The target is acetate--CoA ligase [ADP-forming] II subunit alpha, from Archaea.

Target sequence: MNVAVIGASADRKKYGNKAVRAWIAAGHSVYPVNPKENEIEGIRCYKSISEIPVNVDVATLYLPPSAAVLALDQIAEKKVGLVYVNPGVESPELSAKGKTLKLRLINACSILAAGQDPEKL

Starting minibinder: QDAAFRELRAEINRRLAKYGDGSFASSVFGNAEILIEQRERREGSRPLSRKEVIAILRRALGFVPRRTKKRREEYRAFSEVLDELERQ

The two are predicted to dock like this:
């Protein structure tokens, strides 16, 4: 699958970096998104999900709740099939907007969904 | 979804109703659903026992970060409810 990690990090201690490594280890094509980075884990980093040149099957959010709410517009425009809302990203506003945009949001750890263990990354 | 999982989720939500906005518990339940689906892919679908669901919920709880005092309190509250339910 094509997986966008929105709020990806160059800091290997952060979940936004562990998620990039987890989804690669699971055998997926990973597209990190962070407007402040050109490259993460040896992979081109995109400034927005809109700039990813392929369809995106899965998006995983590692953003503050307010930034995550703003990101849903571009995620919906990209027609992403599934969005993981990682612990700490969720909010009532995010859930309500996701329903309005008819996005499939799952409150869960996306590292677990990739079949990986965050403690081993 | 598995009947034991639905029953335990409803009971946990009732016991934690006055504890925050429910977002922590929602993440634990989402993690548990993923663990159940992964198990079904490996072993096939079958009804889960109450004990098995509690064990899955404990594992699911471990995938929710607890870096703040609020998150550590929510973790403890959830864990204590699991302990109480296991004794029943």
């Amino acid at each position: 699958m094509n997986v966008a990690v929105i709020g990806a990090s160059a800091d290997r201690k952060k979940y936004g970096n562990k998620a990039v490594r987890a989804w690669i280890a699971a055998g997926h094509s990973v597209y990190p998104v962070n407007p402040k980075e050109n490259e993460i884990e040896g992979i081109r980093c995109y400034k927005s999900i809109s700039e990813i040149p392929v369809n995106v099957d899965v998006a995983t959010l590692y953003l503050p709740p307010s930034a995550a709410v703003l990101a849903l517009d571009q995620i919906a425009e990209k027609k992403v099939g599934l969005v993981y809302v990682n612990p700490g990203v969720e909010s009532p506003e995010l859930s309500a907007k996701g329903k309005t945009l008819k996005l499939r949001l799952i409150n869960a750890c996306s590292i677990l969904a990739a079949g990986q263990d965050p403690e081993k990354l | 979804q598995d009947a034991a999982f639905r029953e335990l989720r409803a009971e946990i939500n009732r016991r934690l109703a006055k504890y925050g906005d429910g977002s922590f518990a929602s993440s634990v339940f989402g993690n548990a659903e993923i663990l159940i689906e992964q198990r079904e892919r490996r072993e096939g679908s079958r009804p889960l026992s109450r004990k098995e669901v509690i064990a899955i919920l404990r594992r699911a709880l471990g995938f929710v970060p607890r870096r703040t005092k609020k998150r550590r309190e929510e973790y403890r509250a959830f864990s204590e409810v699991l302990d109480e339910l296991e004794r029943q």

All structures and binding effects described here are computed predictions rather than measurements.

## Round 1

What happens when the binder changes alanine 4 to aspartate, asparagine 31 to aspartate and phenylalanine 63 to histidine?

Result: Binding is predicted to be much weaker, so the starting design remains the template, the best design so far. Originally, Asn31 hydrogen-bonds to the target's Cys109 backbone, and Phe63 rests against target Cys109, Leu112 and Pro118. Added polarity may suit this nonpolar patch poorly, but the variant cannot be placed reliably.

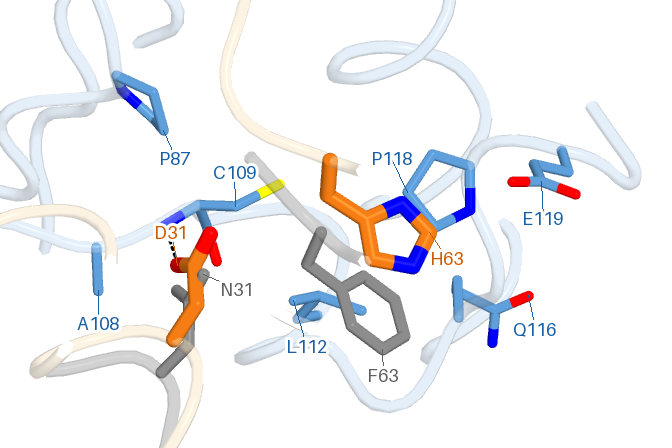
Asparagine 31 to aspartate and phenylalanine 63 to histidine, old side chains gray and new orange, with target residues including Cys109 and Leu112 in blue. These views use one predicted model apiece and draw its polar contacts as dashes; the description keeps to bonds found in a majority of the models.

## Round 2

What about asparagine 31 to serine in helix 2, with phenylalanine 63 to alanine in helix 3?

Result: The pair is predicted to improve binding and enters the template. Ser31 keeps the bond to target Cys109. Ala63 still touches target Leu112 and Pro118, and its backbone gains a hydrogen bond to target Tyr15. Smaller side chains may permit a closer approach, though neither mutation is tested alone.

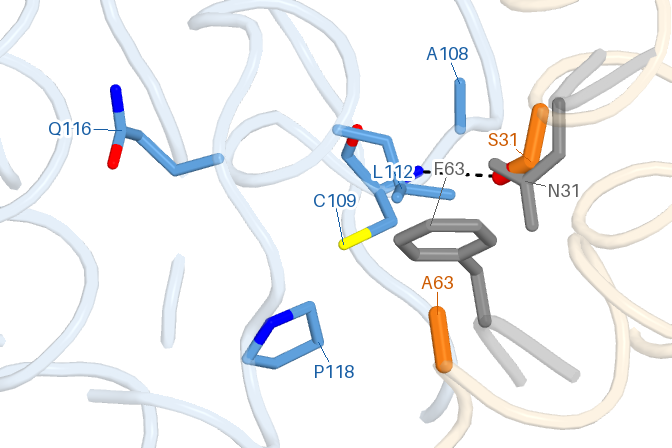
Phenylalanine 63 to alanine and asparagine 31 to serine, near target Cys109, Leu112 and Pro118.

## Round 3

How does alanine 63 to arginine fare alongside arginine 66 to asparagine in the following loop?

Result: The variant underperforms badly in silico and is dropped. Arg63 gains a salt bridge to target Asp117, while position 66 loses one to target Glu119. The backbone bond to target Tyr15 also disappears, and these losses may outweigh the gain.

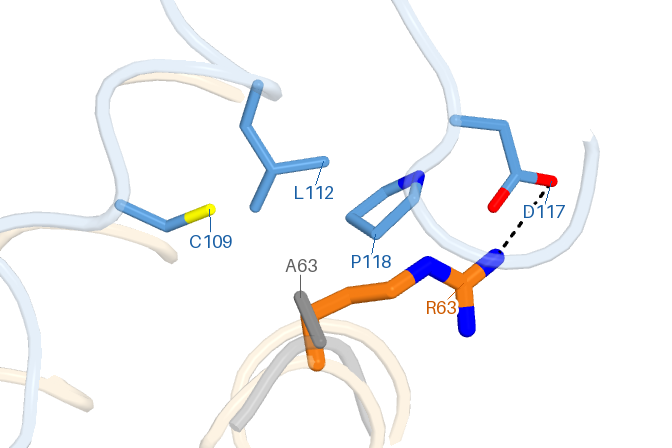
Alanine 63 to arginine, beside target Leu112, Asp117 and Pro118.

## Round 4

What follows from serine 23 to tyrosine, serine 31 to methionine and isoleucine 34 to histidine?

Result: These mutations are computed to be highly unfavorable, leaving no dependable model of the complex. In the template, loop residue Ser23 meets target Glu90, and Ile34 meets target Ala113. Methionine lacks Ser31's hydrogen-bonding hydroxyl, one possible cause among several.

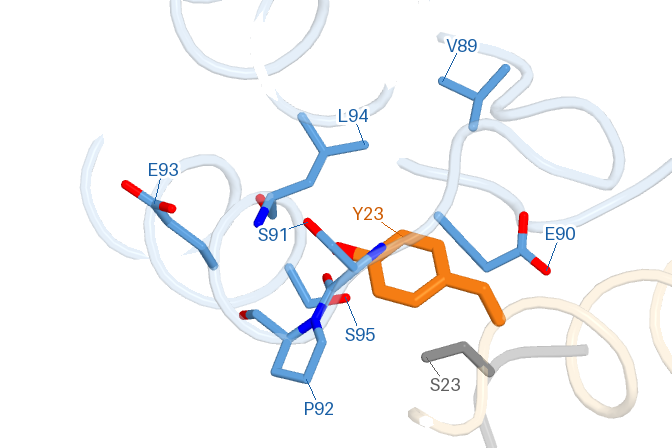
Serine 23 to tyrosine, overlaid on the template's pose near target Glu90, Ser91 and Pro92.

## Round 5

How do aspartate 21 to phenylalanine, serine 31 to leucine and isoleucine 34 to methionine compare?

Result: The variant is predicted to bind far more weakly, and its placement is uncertain. The template's loop residue Asp21 lies against target Pro92. That contact may suffer, or leucine may crowd the target backbone where Ser31 bonds.

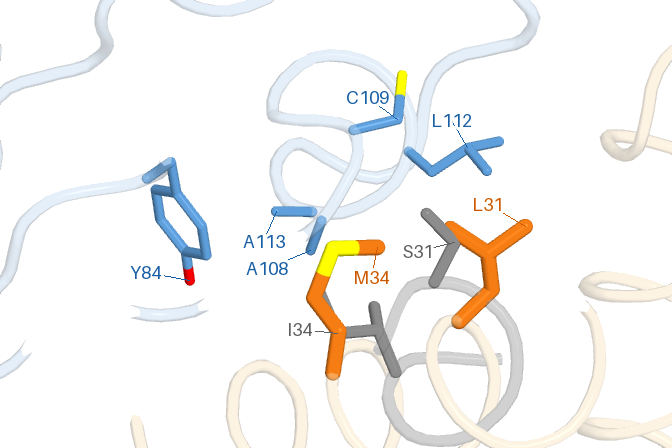
Isoleucine 34 to methionine and serine 31 to leucine, near target Cys109, Leu112 and Ala113.

## Round 6

What comes of phenylalanine 24 to threonine, serine 27 to arginine and arginine 66 to isoleucine?

Result: They are predicted to impair binding severely, and no trustworthy complex emerges. Ser27 in helix 2 nestles against target Pro87 and Asn107, where arginine may be too long. Isoleucine also cannot replace Arg66's salt bridge to target Glu119.

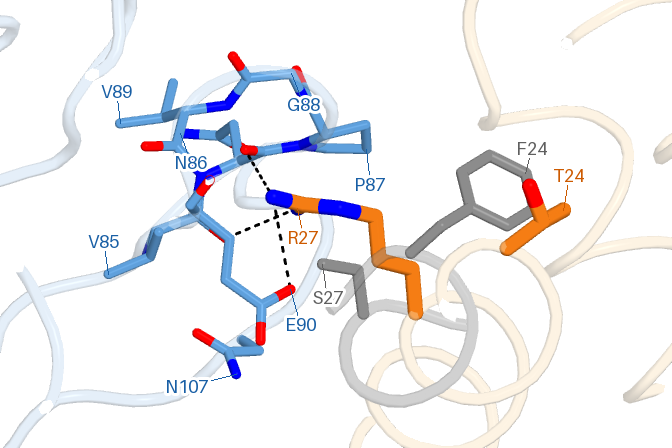
Serine 27 to arginine and phenylalanine 24 to threonine, near target Pro87, Glu90 and Asn107.

## Round 7

What is the effect of serine 31 to tyrosine, alanine 60 to serine and glycine 62 to lysine?

Result: The set is predicted to be very harmful, with no reliable bound structure. Ala60 and Gly62 in helix 3 only graze target Leu112 and Glu119, respectively, so the bulky ring replacing Ser31 is the likelier cause.

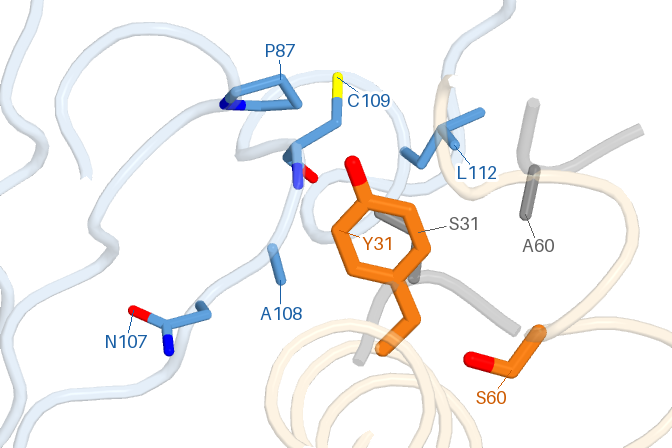
Serine 31 to tyrosine and alanine 60 to serine, near target Cys109 and Leu112.

## Round 8

Within helix 2, what do serine 26 to glycine and glutamine 38 to leucine do?

Result: Weaker binding is predicted. Ser26 hydrogen-bonds to target Asn107 and Gln38 to the target's Leu112 backbone, whereas their replacements make only glancing contact. Losing both polar links plausibly explains the decline.

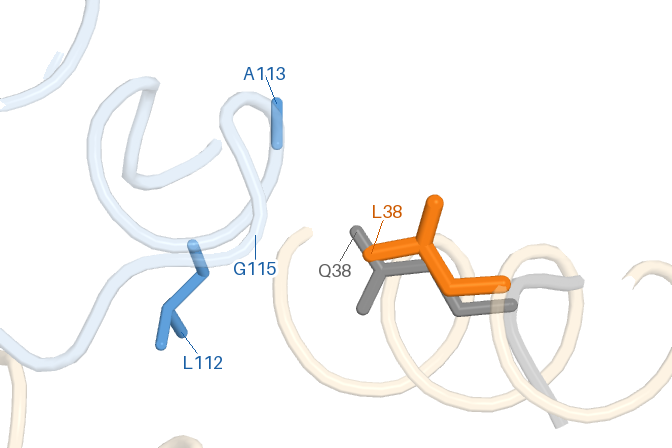
Glutamine 38 to leucine, beside target Leu112, Ala113 and Gly115.

## Round 9

How does the template respond to phenylalanine 24 to methionine, serine 26 to threonine and lysine 70 to arginine?

Result: The variant outperforms it in silico and takes its place. Thr26 lies against target Asn107 instead of hydrogen-bonding, perhaps helped by its extra methyl group. Position 24 loses a backbone bond to target Glu90, and position 70 has no lasting contact either way. These contacts do not readily explain the gain.

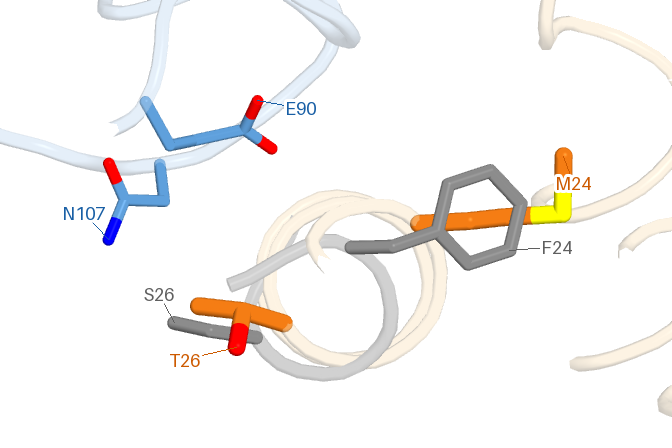
Serine 26 to threonine and phenylalanine 24 to methionine, with target Glu90 and Asn107.

## Round 10

What about glycine 22 to proline in a loop and lysine 51 to arginine in helix 3?

Result: The pair is predicted to be harmless but brings no clear gain, so the template stays. Neither position steadily engages the target before or after.

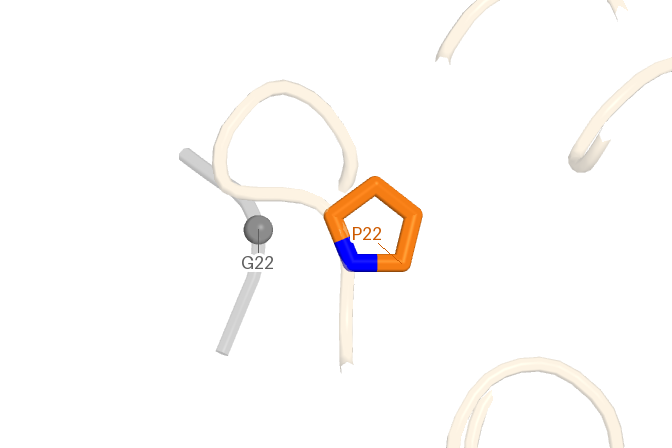
Glycine 22 to proline, with no target residue close enough to draw.

## Round 11

What happens with serine 27 to tyrosine and proline 65 to methionine?

Result: Predicted binding weakens sharply. Tyr27 makes broader contact than serine, adding a hydrogen bond to the target's Asn86 backbone. However, loop position 65 lets go of target Tyr15 and Pro87, and Ala63 loses its bond to target Tyr15. Gains at one site apparently fail to offset losses at another.

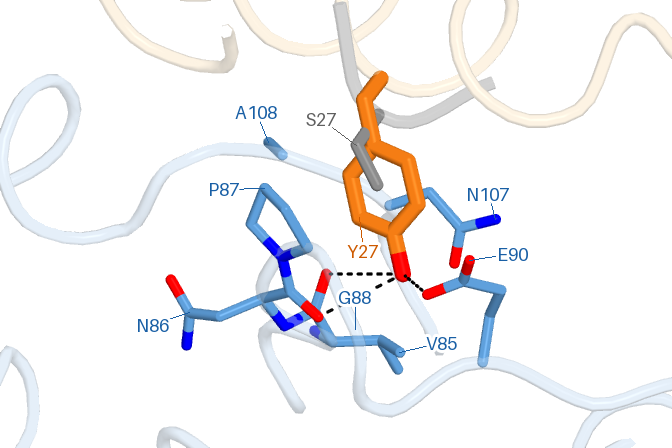
Serine 27 to tyrosine, among target Asn86, Pro87, Glu90 and Asn107.

## Round 12

How do arginine 41 to alanine, arginine 67 to proline and arginine 71 to methionine fare?

Result: This design is predicted to bind more tightly and becomes the template. Met71 in helix 4 settles against target Gly88, which Arg71 only brushed. Removing Arg67 may ease repulsion near target Lys13 and Lys14, while position 41 has no steady contact. Ser27 also gains a hydrogen bond to the target's Val85 backbone and contact with target Asn107. No single mutation can be credited.

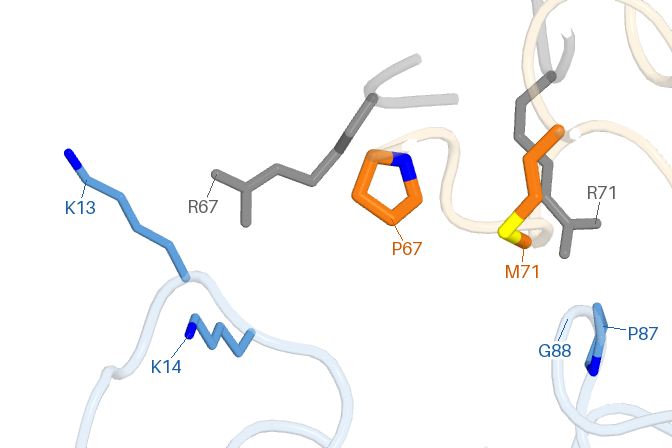
Arginine 71 to methionine and arginine 67 to proline, with target Lys13, Lys14 and Gly88.

## Round 13

What follows from serine 27 to leucine with alanine 63 to arginine?

Result: The combination is computed to be strongly unfavorable, leaving the bound arrangement unclear. Leucine cannot reproduce serine's side-chain hydrogen bonding at target Val85 and Glu90, and Arg63 may again cost the bond to target Tyr15.

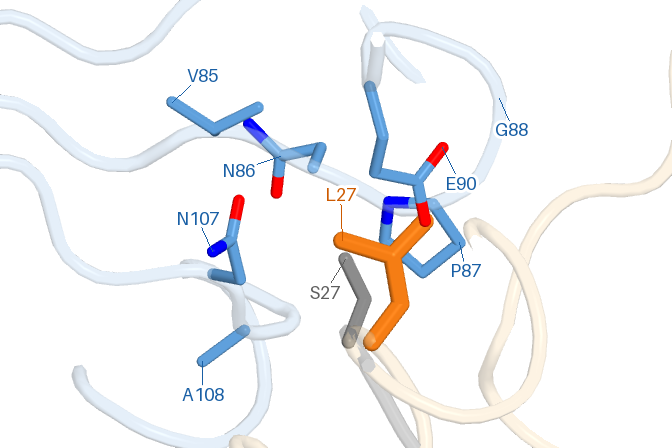
Serine 27 to leucine, overlaid on the template's pose near target Val85, Pro87 and Glu90.

## Round 14

And what of glycine 22 to tryptophan with serine 27 to histidine?

Result: These mutations are predicted to impair binding. His27 bonds to the target backbone at Val85 and Asn86 but gives up target Glu90, while Met71 leaves target Gly88. Trp22 finds no stable partner. Accommodating the histidine ring may shift the binder.

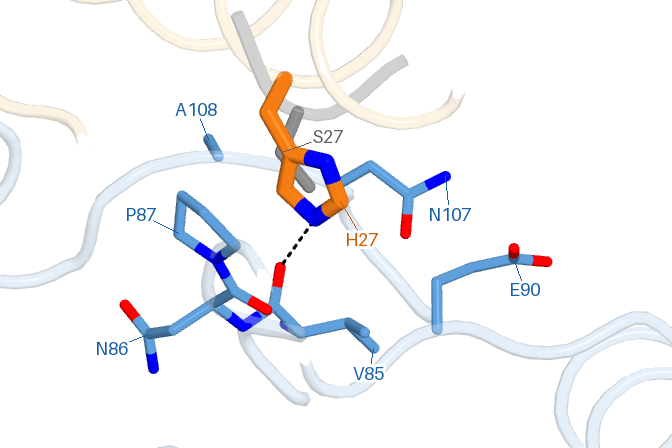
Serine 27 to histidine, near target Val85, Asn86 and Glu90.

## Round 15

What do serine 31 to proline and proline 65 to leucine do?

Result: The variant falls far behind in silico and cannot be positioned with confidence. Proline removes the hydroxyl facing target Cys109 and may distort helix 2, while leucine may loosen the loop that meets target Tyr15.

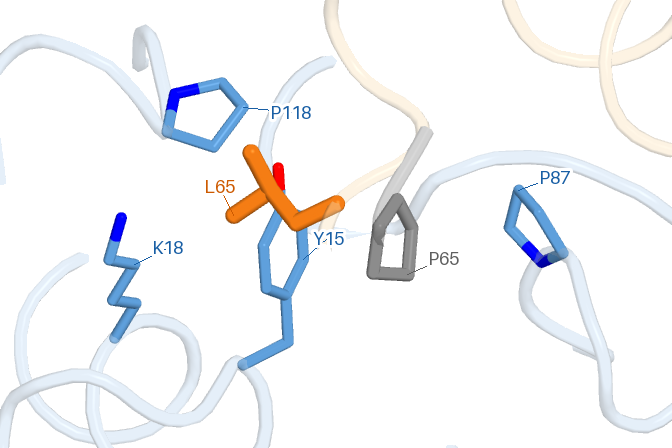
Proline 65 to leucine, overlaid on the template's pose near target Tyr15 and Pro87.

## Round 16

How about alanine 32 to leucine, leucine 35 to phenylalanine and methionine 71 to aspartate?

Result: Much weaker binding is predicted, without a credible complex. Ala32 has no steady contact, but Leu35 rests on target Leu112, where a ring may fit poorly. Aspartate would also put a charge where Met71 meets target Gly88.

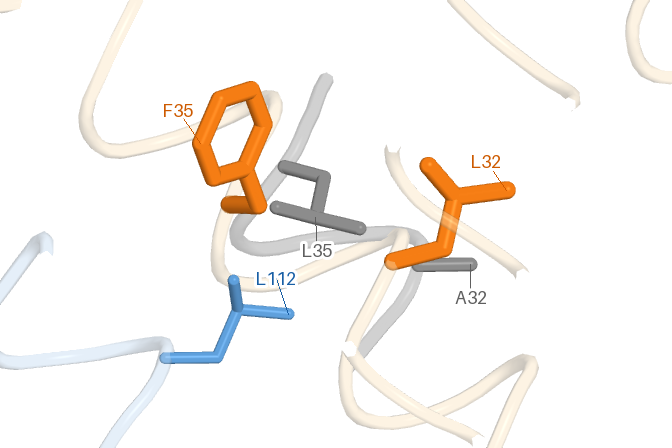
Leucine 35 to phenylalanine and alanine 32 to leucine, with target Leu112.

## Round 17

What comes of glycine 22 to proline, tyrosine 75 to histidine and glutamate 86 to aspartate?

Result: Predicted binding is essentially unchanged, and the template is retained. Gly22 only skims the target, and the two helix 4 positions make no steady contact. Ser27 loses its bond to target Val85, suggesting that this bond is dispensable.

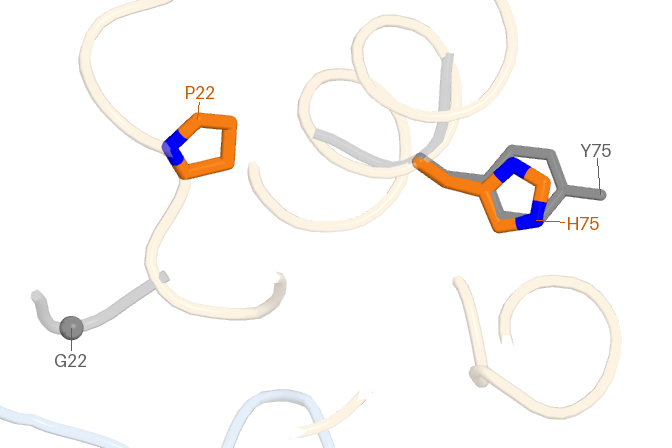
Glycine 22 to proline and tyrosine 75 to histidine, with the template overlaid on the new pose and no target residue near enough to draw.

## Round 18

What is the effect of serine 23 to leucine, serine 31 to phenylalanine and isoleucine 34 to valine?

Result: Together they are predicted to be very harmful, and the binder's position is unresolved. Ser23 scarcely reaches target Glu90, so likelier causes are phenylalanine crowding target Cys109 or the shorter valine withdrawing from target Ala113.

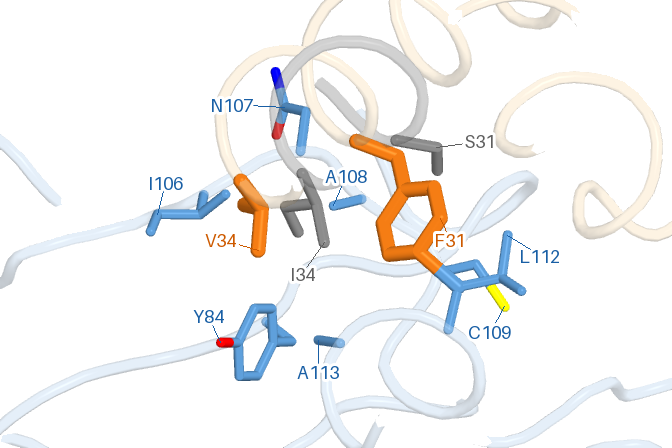
Serine 31 to phenylalanine and isoleucine 34 to valine, near target Cys109, Leu112 and Ala113.

## What the predictions favor

The best design carries the mutations of rounds 2, 9 and 12. Its interface is confidently modelled, and it far outperforms the start in silico.

Final sequence: QDAAFRELRAEINRRLAKYGDGSMATSVFGSAEILIEQREAREGSRPLSRKEVIAILRRALGAVPRPTKRMREEYRAFSEVLDELERQ

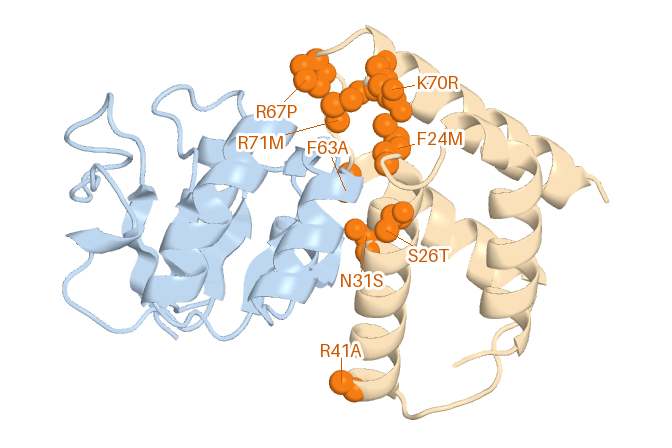
The final complex, target pale blue and binder pale orange, with side chains that differ from the start as orange spheres.

Helix 2 carries much of the interface. The predictions favor small hydrogen-bonding side chains at Ser27, facing target Val85, Pro87 and Glu90, and at Ser31, facing the target's Cys109 backbone. Around them, Thr26 meets target Asn107, aliphatic Ile34 and Leu35 cover target Ala113 and Leu112, and polar Gln38 bonds to the backbone of those same target residues.

Further along, the favored design has compact Ala63 and Pro65 at target Tyr15, nonpolar Val64 at target Pro87 and uncharged Met71 at target Gly88.

The predictions argue against enlarging Ser27 or Ser31, placing arginine at 63, replacing Pro65, or stripping the polar groups from positions 26 and 38 together. Each preference is an inference, because every round combines mutations.